User: The target is 60S ribosomal protein L27.

Target sequence: MGKFMKPGKVVLVLAGRYSGRKAVIVKNIDDGTSDRPYSHALVAGIDRYPRKVTAAMGKKKIAKRSKIKSFVKVYNYNHLMPTRYSVDIPLDKTVVNKDVFRDPALNRQARREAKVKFEERYKTGKNKWFFQKLRF

Starting nanobody sequence, numbered sequentially like the target's: QVQLQESGGGLVQAGGSLRLSCAASGSISSFNYMGWYRQAPGKQRELVAHSFEGEEPMYADSVKGRFTISRDNAKNTVYLQMNSLKPEDTAVYYCNAIDLRNGPNFKRYWGQGTQVTVSS

Model: All structures and outcomes here are computed predictions, with no experimental check behind them.

User: With the starting nanobody as the reference, does P104S reduce the binder's affinity for the target?

Model: No, predicted affinity stays about the same, so the reference stands. Pro104 in CDR3 hydrogen-bonds through its backbone to the target's Ser19, while serine only grazes that residue. The bond seems dispensable here.

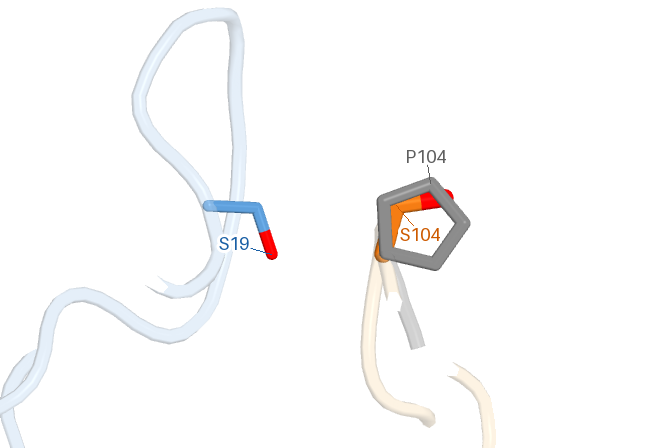
P104S beside target Ser19, with the old side chain gray, the new one orange and the target residue blue. In every panel, a dashed line is a polar contact in that particular model; the text follows the consensus of the predictions, so the two can differ.

User: What happens to binding if we go with R108H?

Model: Predicted binding gets weaker. Arg108 in CDR3 hydrogen-bonds to the target backbone at Asn78 and Leu80. Histidine may be too short to do the same, though this candidate has no reliable pose to inspect.

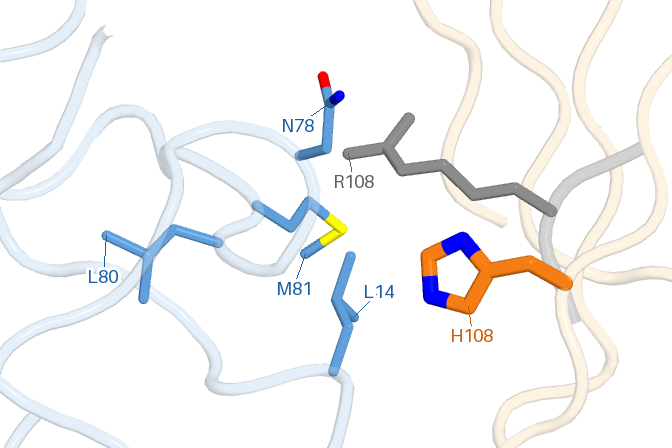
R108H with target Leu14, Asn78, Leu80 and Met81.

User: Does Y33K weaken or strengthen binding?

Model: It weakens it in the prediction. Tyr33 in CDR1 rests against the target's Met81, and with lysine the binder's placement becomes uncertain. An aromatic ring probably suits methionine better than a flexible, charged chain does.

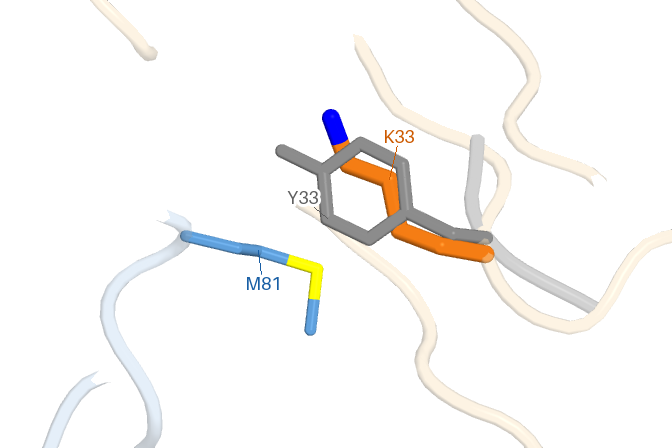
Y33K next to target Met81.

User: Say what N32W does to the interaction.

Model: It is predicted to loosen it greatly. Asn32 in CDR1 only brushes the target's Phe136, and the tryptophan candidate cannot be placed confidently. There may be too little room for so large a ring.

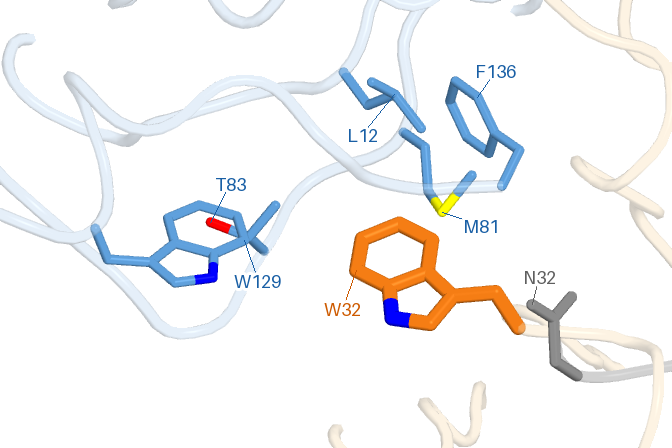
N32W with target Leu12, Met81, Thr83, Trp129 and Phe136.

User: Classify the effect of I98F on affinity: enhancing, neutral or detrimental?

Model: Detrimental, as modelled. Ile98 in CDR3 lightly touches the target's Leu14, and phenylalanine leaves the binding mode unresolved. Both side chains are hydrophobic, so size or shape is the likelier problem.

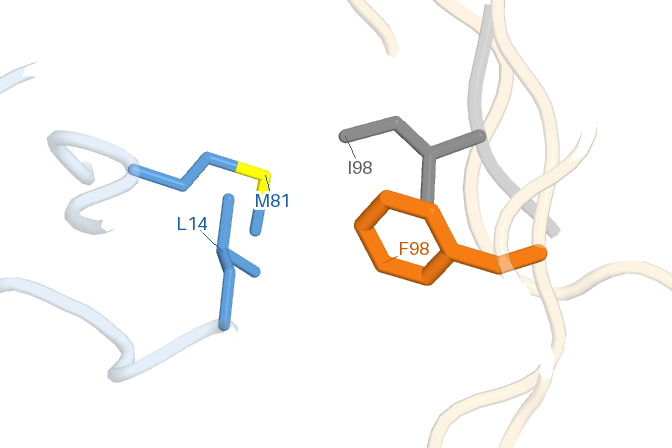
I98F near target Leu14 and Met81.

User: Does F52L reduce affinity?

Model: No, it raises predicted affinity, and this candidate becomes the reference. Phe52 in CDR2 lies against the target's Met81 and Phe136, whereas leucine here keeps only Phe136. The smaller side chain may fit this hydrophobic patch more comfortably, but the contacts alone don't explain the gain.

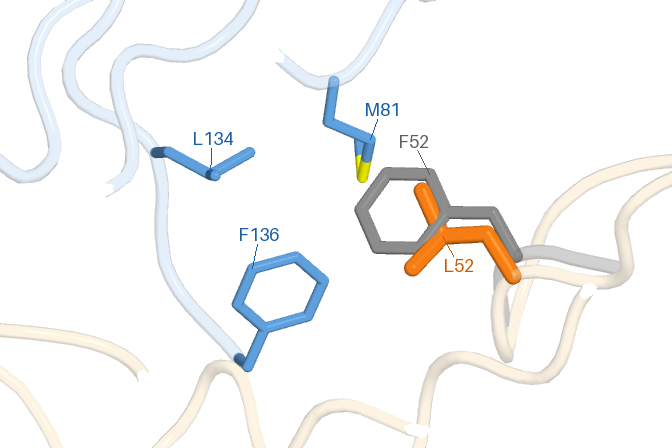
F52L with target Met81, Leu134 and Phe136.

User: What happens to binding with R108Q?

Model: Nothing really; predicted binding is roughly unchanged, and the reference keeps arginine. Glutamine retains the hydrogen bond to the target's Asn78 backbone but loses the one to Leu80. Meanwhile, the backbone bond to target Ser19 passes from the binder's Pro104 to Asn105.

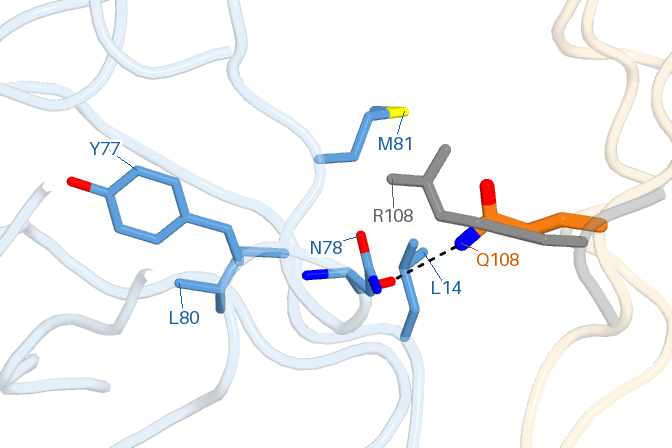
R108Q with target Leu14, Tyr77, Asn78, Leu80 and Met81.

User: Does F106I weaken or strengthen binding?

Model: It weakens modelled binding. Phe106 in CDR3 makes a backbone-to-backbone hydrogen bond with the target's Leu14 and nestles against Leu14 and Gly20. Isoleucine sits against target Ser19 instead. CDR1 and CDR2 gain contacts, but the binder's Leu100, Pro104 and Arg108 lose theirs with target Met81, Ser19 and Leu80, respectively. The ring probably helps seat the whole CDR3 loop.

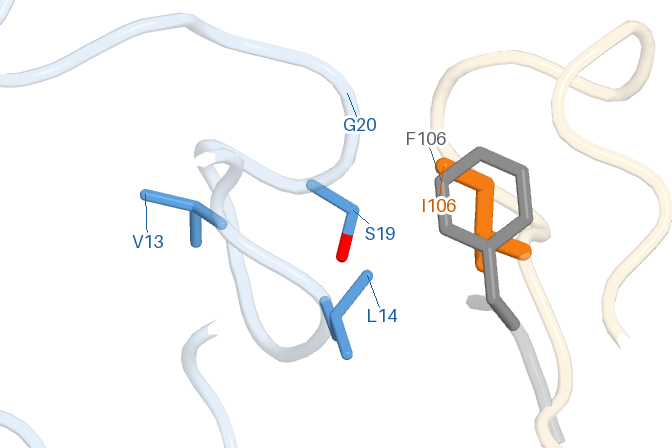
F106I with target Val13, Leu14, Ser19 and Gly20.

User: Say what R108S does to the interaction.

Model: It loosens the predicted interaction. Serine makes no stable target contact, presumably being too short to reach the Asn78 and Leu80 backbone. The binder's Leu100 also leaves target Met81. New contacts, including hydrogen bonds from binder Glu55 to target Tyr85 and Trp129, do not compensate.

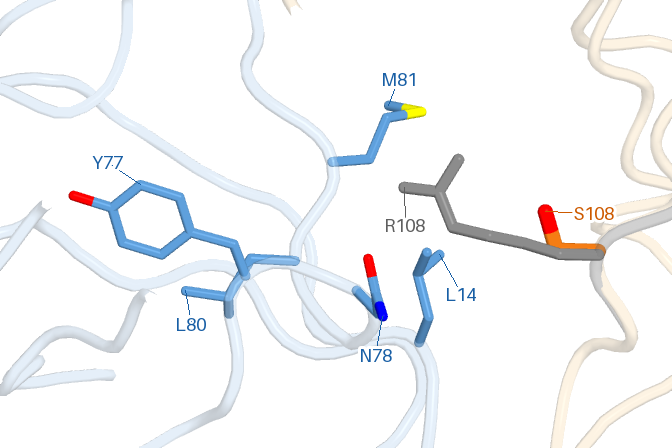
R108S with target Leu14, Tyr77, Asn78, Leu80 and Met81.

User: Is R101I enhancing, neutral or detrimental for affinity?

Model: Strongly detrimental in the prediction. Arg101 in CDR3 leans on the target's Phe136, and isoleucine yields no trustworthy pose. Arginine's flat, charged end can pair well with an aromatic ring, which may be what isoleucine fails to replace.

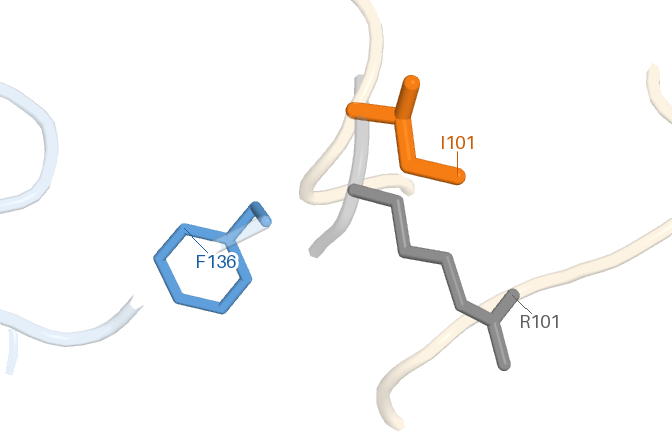
R101I beside target Phe136.

User: Does M58E reduce affinity?

Model: No, computed affinity rises, and the reference is now F52L+M58E. Met58 in CDR2 contacts the target's Phe4, Thr83 and Arg84; glutamate keeps Phe4 and Arg84. The binder's Gln44, His50 and Glu55 also gain packing against target Tyr38, Phe4 and Arg84, respectively. A negative charge plausibly suits a site near the target's Arg84 and Lys9.

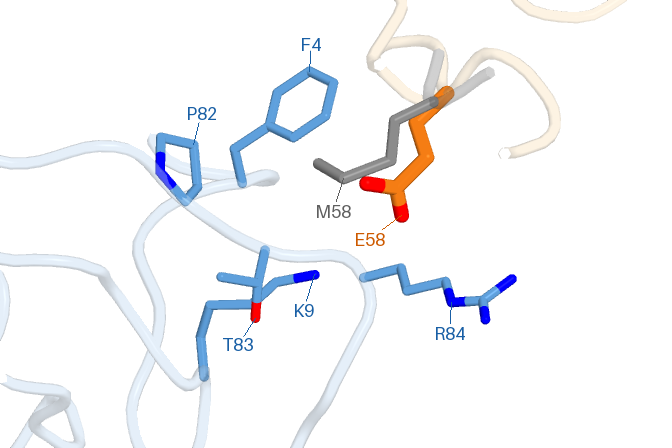
M58E with target Phe4, Lys9, Pro82, Thr83 and Arg84.

User: What happens if we make F106I in this reference?

Model: Predicted binding gets much weaker. Phe106 has its backbone bond to target Leu14 and its packing against Leu14 and Gly20, while the isoleucine candidate finds no convincing placement. This again suggests that the ring anchors CDR3.

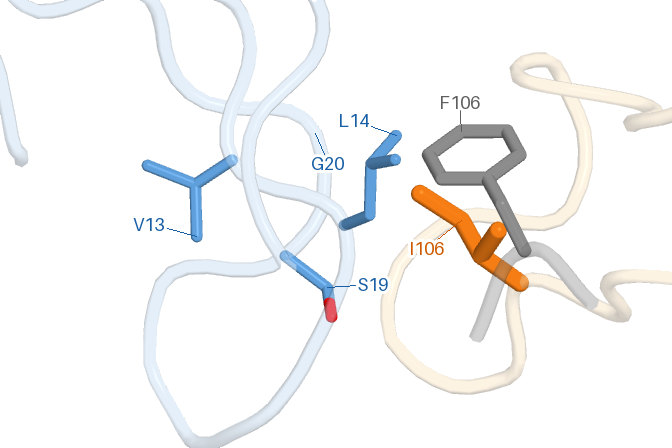
F106I near target Val13, Leu14, Ser19 and Gly20.

User: Does G103L weaken or strengthen binding?

Model: It is expected to weaken it. Gly103 in CDR3 has no lasting target contact, and leucine only skims the target's Phe136. Binder Glu58 gains a hydrogen bond to the target's Arg84 backbone, but binder Phe106 loses its backbone bond to target Leu14. Glycine may permit a loop shape that leucine disfavors.

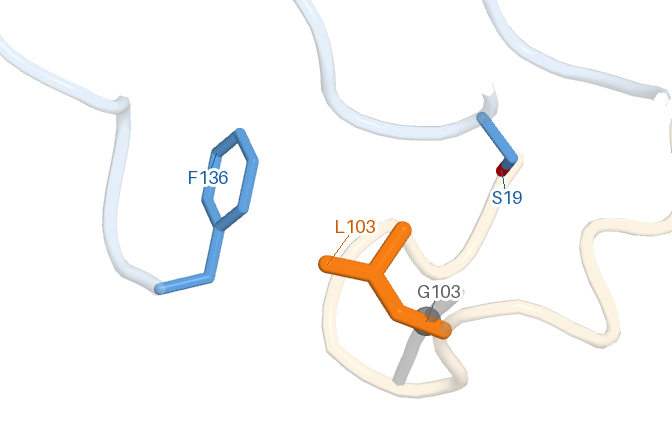
G103L with target Ser19 and Phe136.

User: Say what R108Q does to the interaction now that M58E is present.

Model: It loosens the modelled interaction. Glutamine again bonds to the target's Asn78 backbone and misses Leu80. Binder Leu100 gains contact with target Leu12, while binder His50 loses target Phe4. A change tolerated in one reference can be costly in another, though these contacts don't clearly show why.

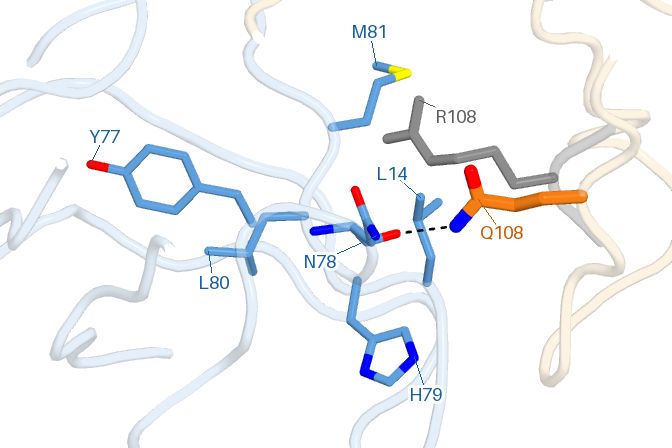
R108Q with target Leu14 and the stretch from Tyr77 to Met81.

User: Classify R108K: enhancing, neutral or detrimental?

Model: Enhancing, by the prediction, so the reference becomes F52L+M58E+R108K. Where arginine bonds to the target backbone at Asn78 and Leu80, lysine bonds at Tyr77 and Leu80 and lies against Leu14 and Asn78. Its slimmer chain may fit more snugly while keeping the charge and enough reach. Elsewhere, binder Asn32 meets target Phe136, and framework Gln44 trades target Tyr38 for hydrogen bonds to Asp31 and the Asp30 backbone.

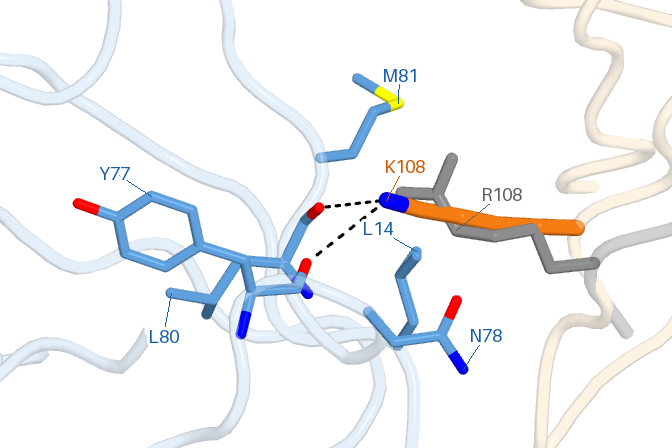
R108K with target Leu14, Tyr77, Asn78, Leu80 and Met81.

User: Does the reversion L52F reduce affinity?

Model: Yes, it sharply reduces predicted affinity. In this reference Leu52 touches both Met81 and Phe136 of the target, and phenylalanine keeps only Met81. The binder's Asn32, Leu47 and Glu55 lose packing against target Phe136, Pro82 and Tyr85, respectively, although Gln44 gains a hydrogen bond to target Ser39. The larger ring may push its neighbors out of position.

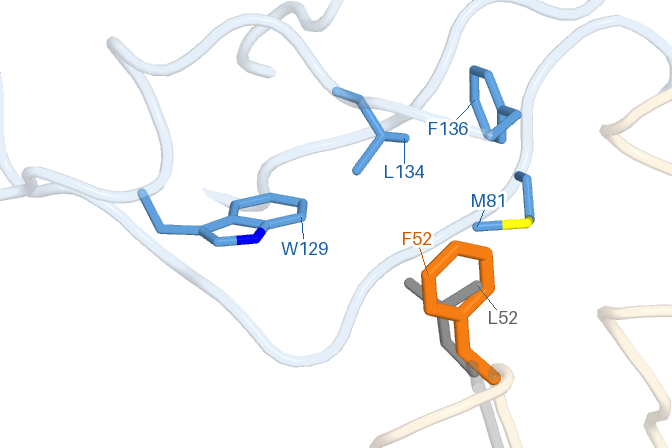
L52F with target Met81, Trp129, Leu134 and Phe136.

User: What happens with F106I now that the binder has Lys108?

Model: Binding is predicted to get far weaker. Phe106 packs against target Leu14 and bonds to its backbone, and with isoleucine there is again no dependable pose. Hydrophobic character alone appears insufficient here.

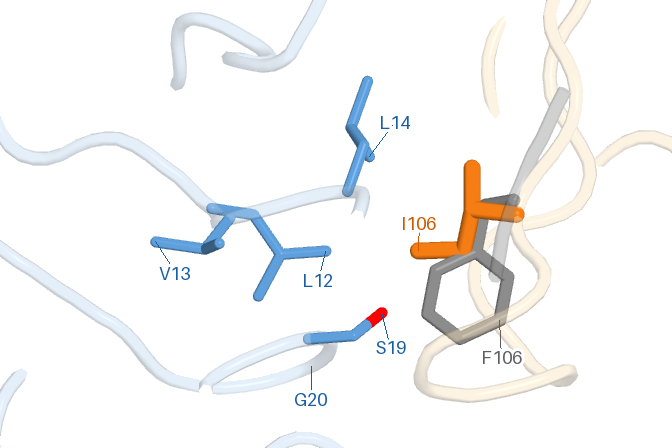
F106I laid onto the reference's pose, with target Leu12, Val13, Leu14, Ser19 and Gly20.

User: Does Y59K weaken or strengthen binding?

Model: It greatly weakens predicted binding. Tyrosine and lysine at this CDR2 position both only graze the target's Phe4, so the direct contacts don't explain it. Binder Gln44 loses its hydrogen bonds to target Asp30 and Asp31, which hints at an indirect effect on how the framework sits.

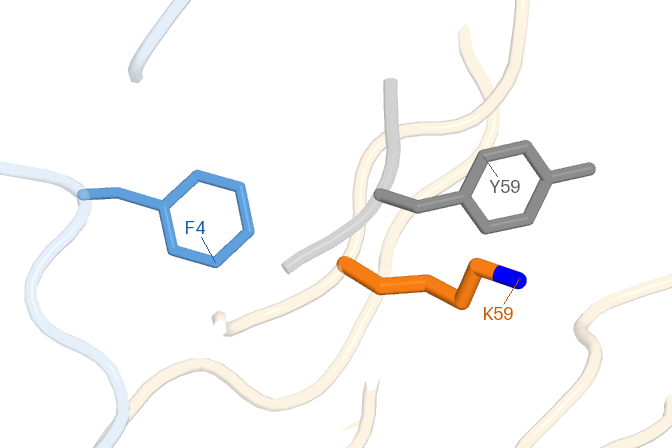
Y59K near target Phe4.

User: Which design is best overall?

Model: F52L+M58E+R108K, which is predicted to bind far better than the starting nanobody and has a confidently modelled interface.

Its sequence: QVQLQESGGGLVQAGGSLRLSCAASGSISSFNYMGWYRQAPGKQRELVAHSLEGEEPEYADSVKGRFTISRDNAKNTVYLQMNSLKPEDTAVYYCNAIDLRNGPNFKKYWGQGTQVTVSS

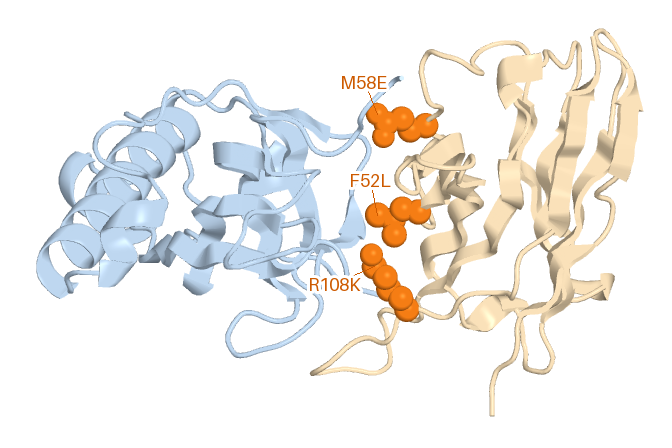
The whole final complex, with the target pale blue, the binder pale orange and the side chains of F52L+M58E+R108K as orange spheres.

User: What does this target want from a binder?

Model: The predictions favor well-fitted hydrophobic cover for the target's Leu12, Leu14, Met81 and Phe136, supplied by the binder's Tyr33, Leu52, Ile98, Leu100 and Phe106. Shape appears to matter: leucine at 52 and isoleucine at 98 do better than phenylalanine, yet at 106, where the backbones pair, phenylalanine beats isoleucine in every reference tried.

Around that patch, they favor a long, positively charged hydrogen-bond donor at binder position 108, preferably lysine, which reaches the target backbone at Tyr77 and Leu80. At 58 they favor glutamate, which in the final design rests against target Phe4 and Arg84 and forms a salt bridge with Lys9. The binder's Leu47, His50 and Ala60 also cover target Phe4, while Gln44 bonds to target Asp30 and Asp31.

They argue against histidine, serine or glutamine at binder position 108, lysine in place of Tyr33 or Tyr59, tryptophan at 32, leucine at 103 and isoleucine at 101. Tyr59, Arg101 and Gly103 are not among the final binder's main contacts, yet the predictions favor keeping each over the replacement tried.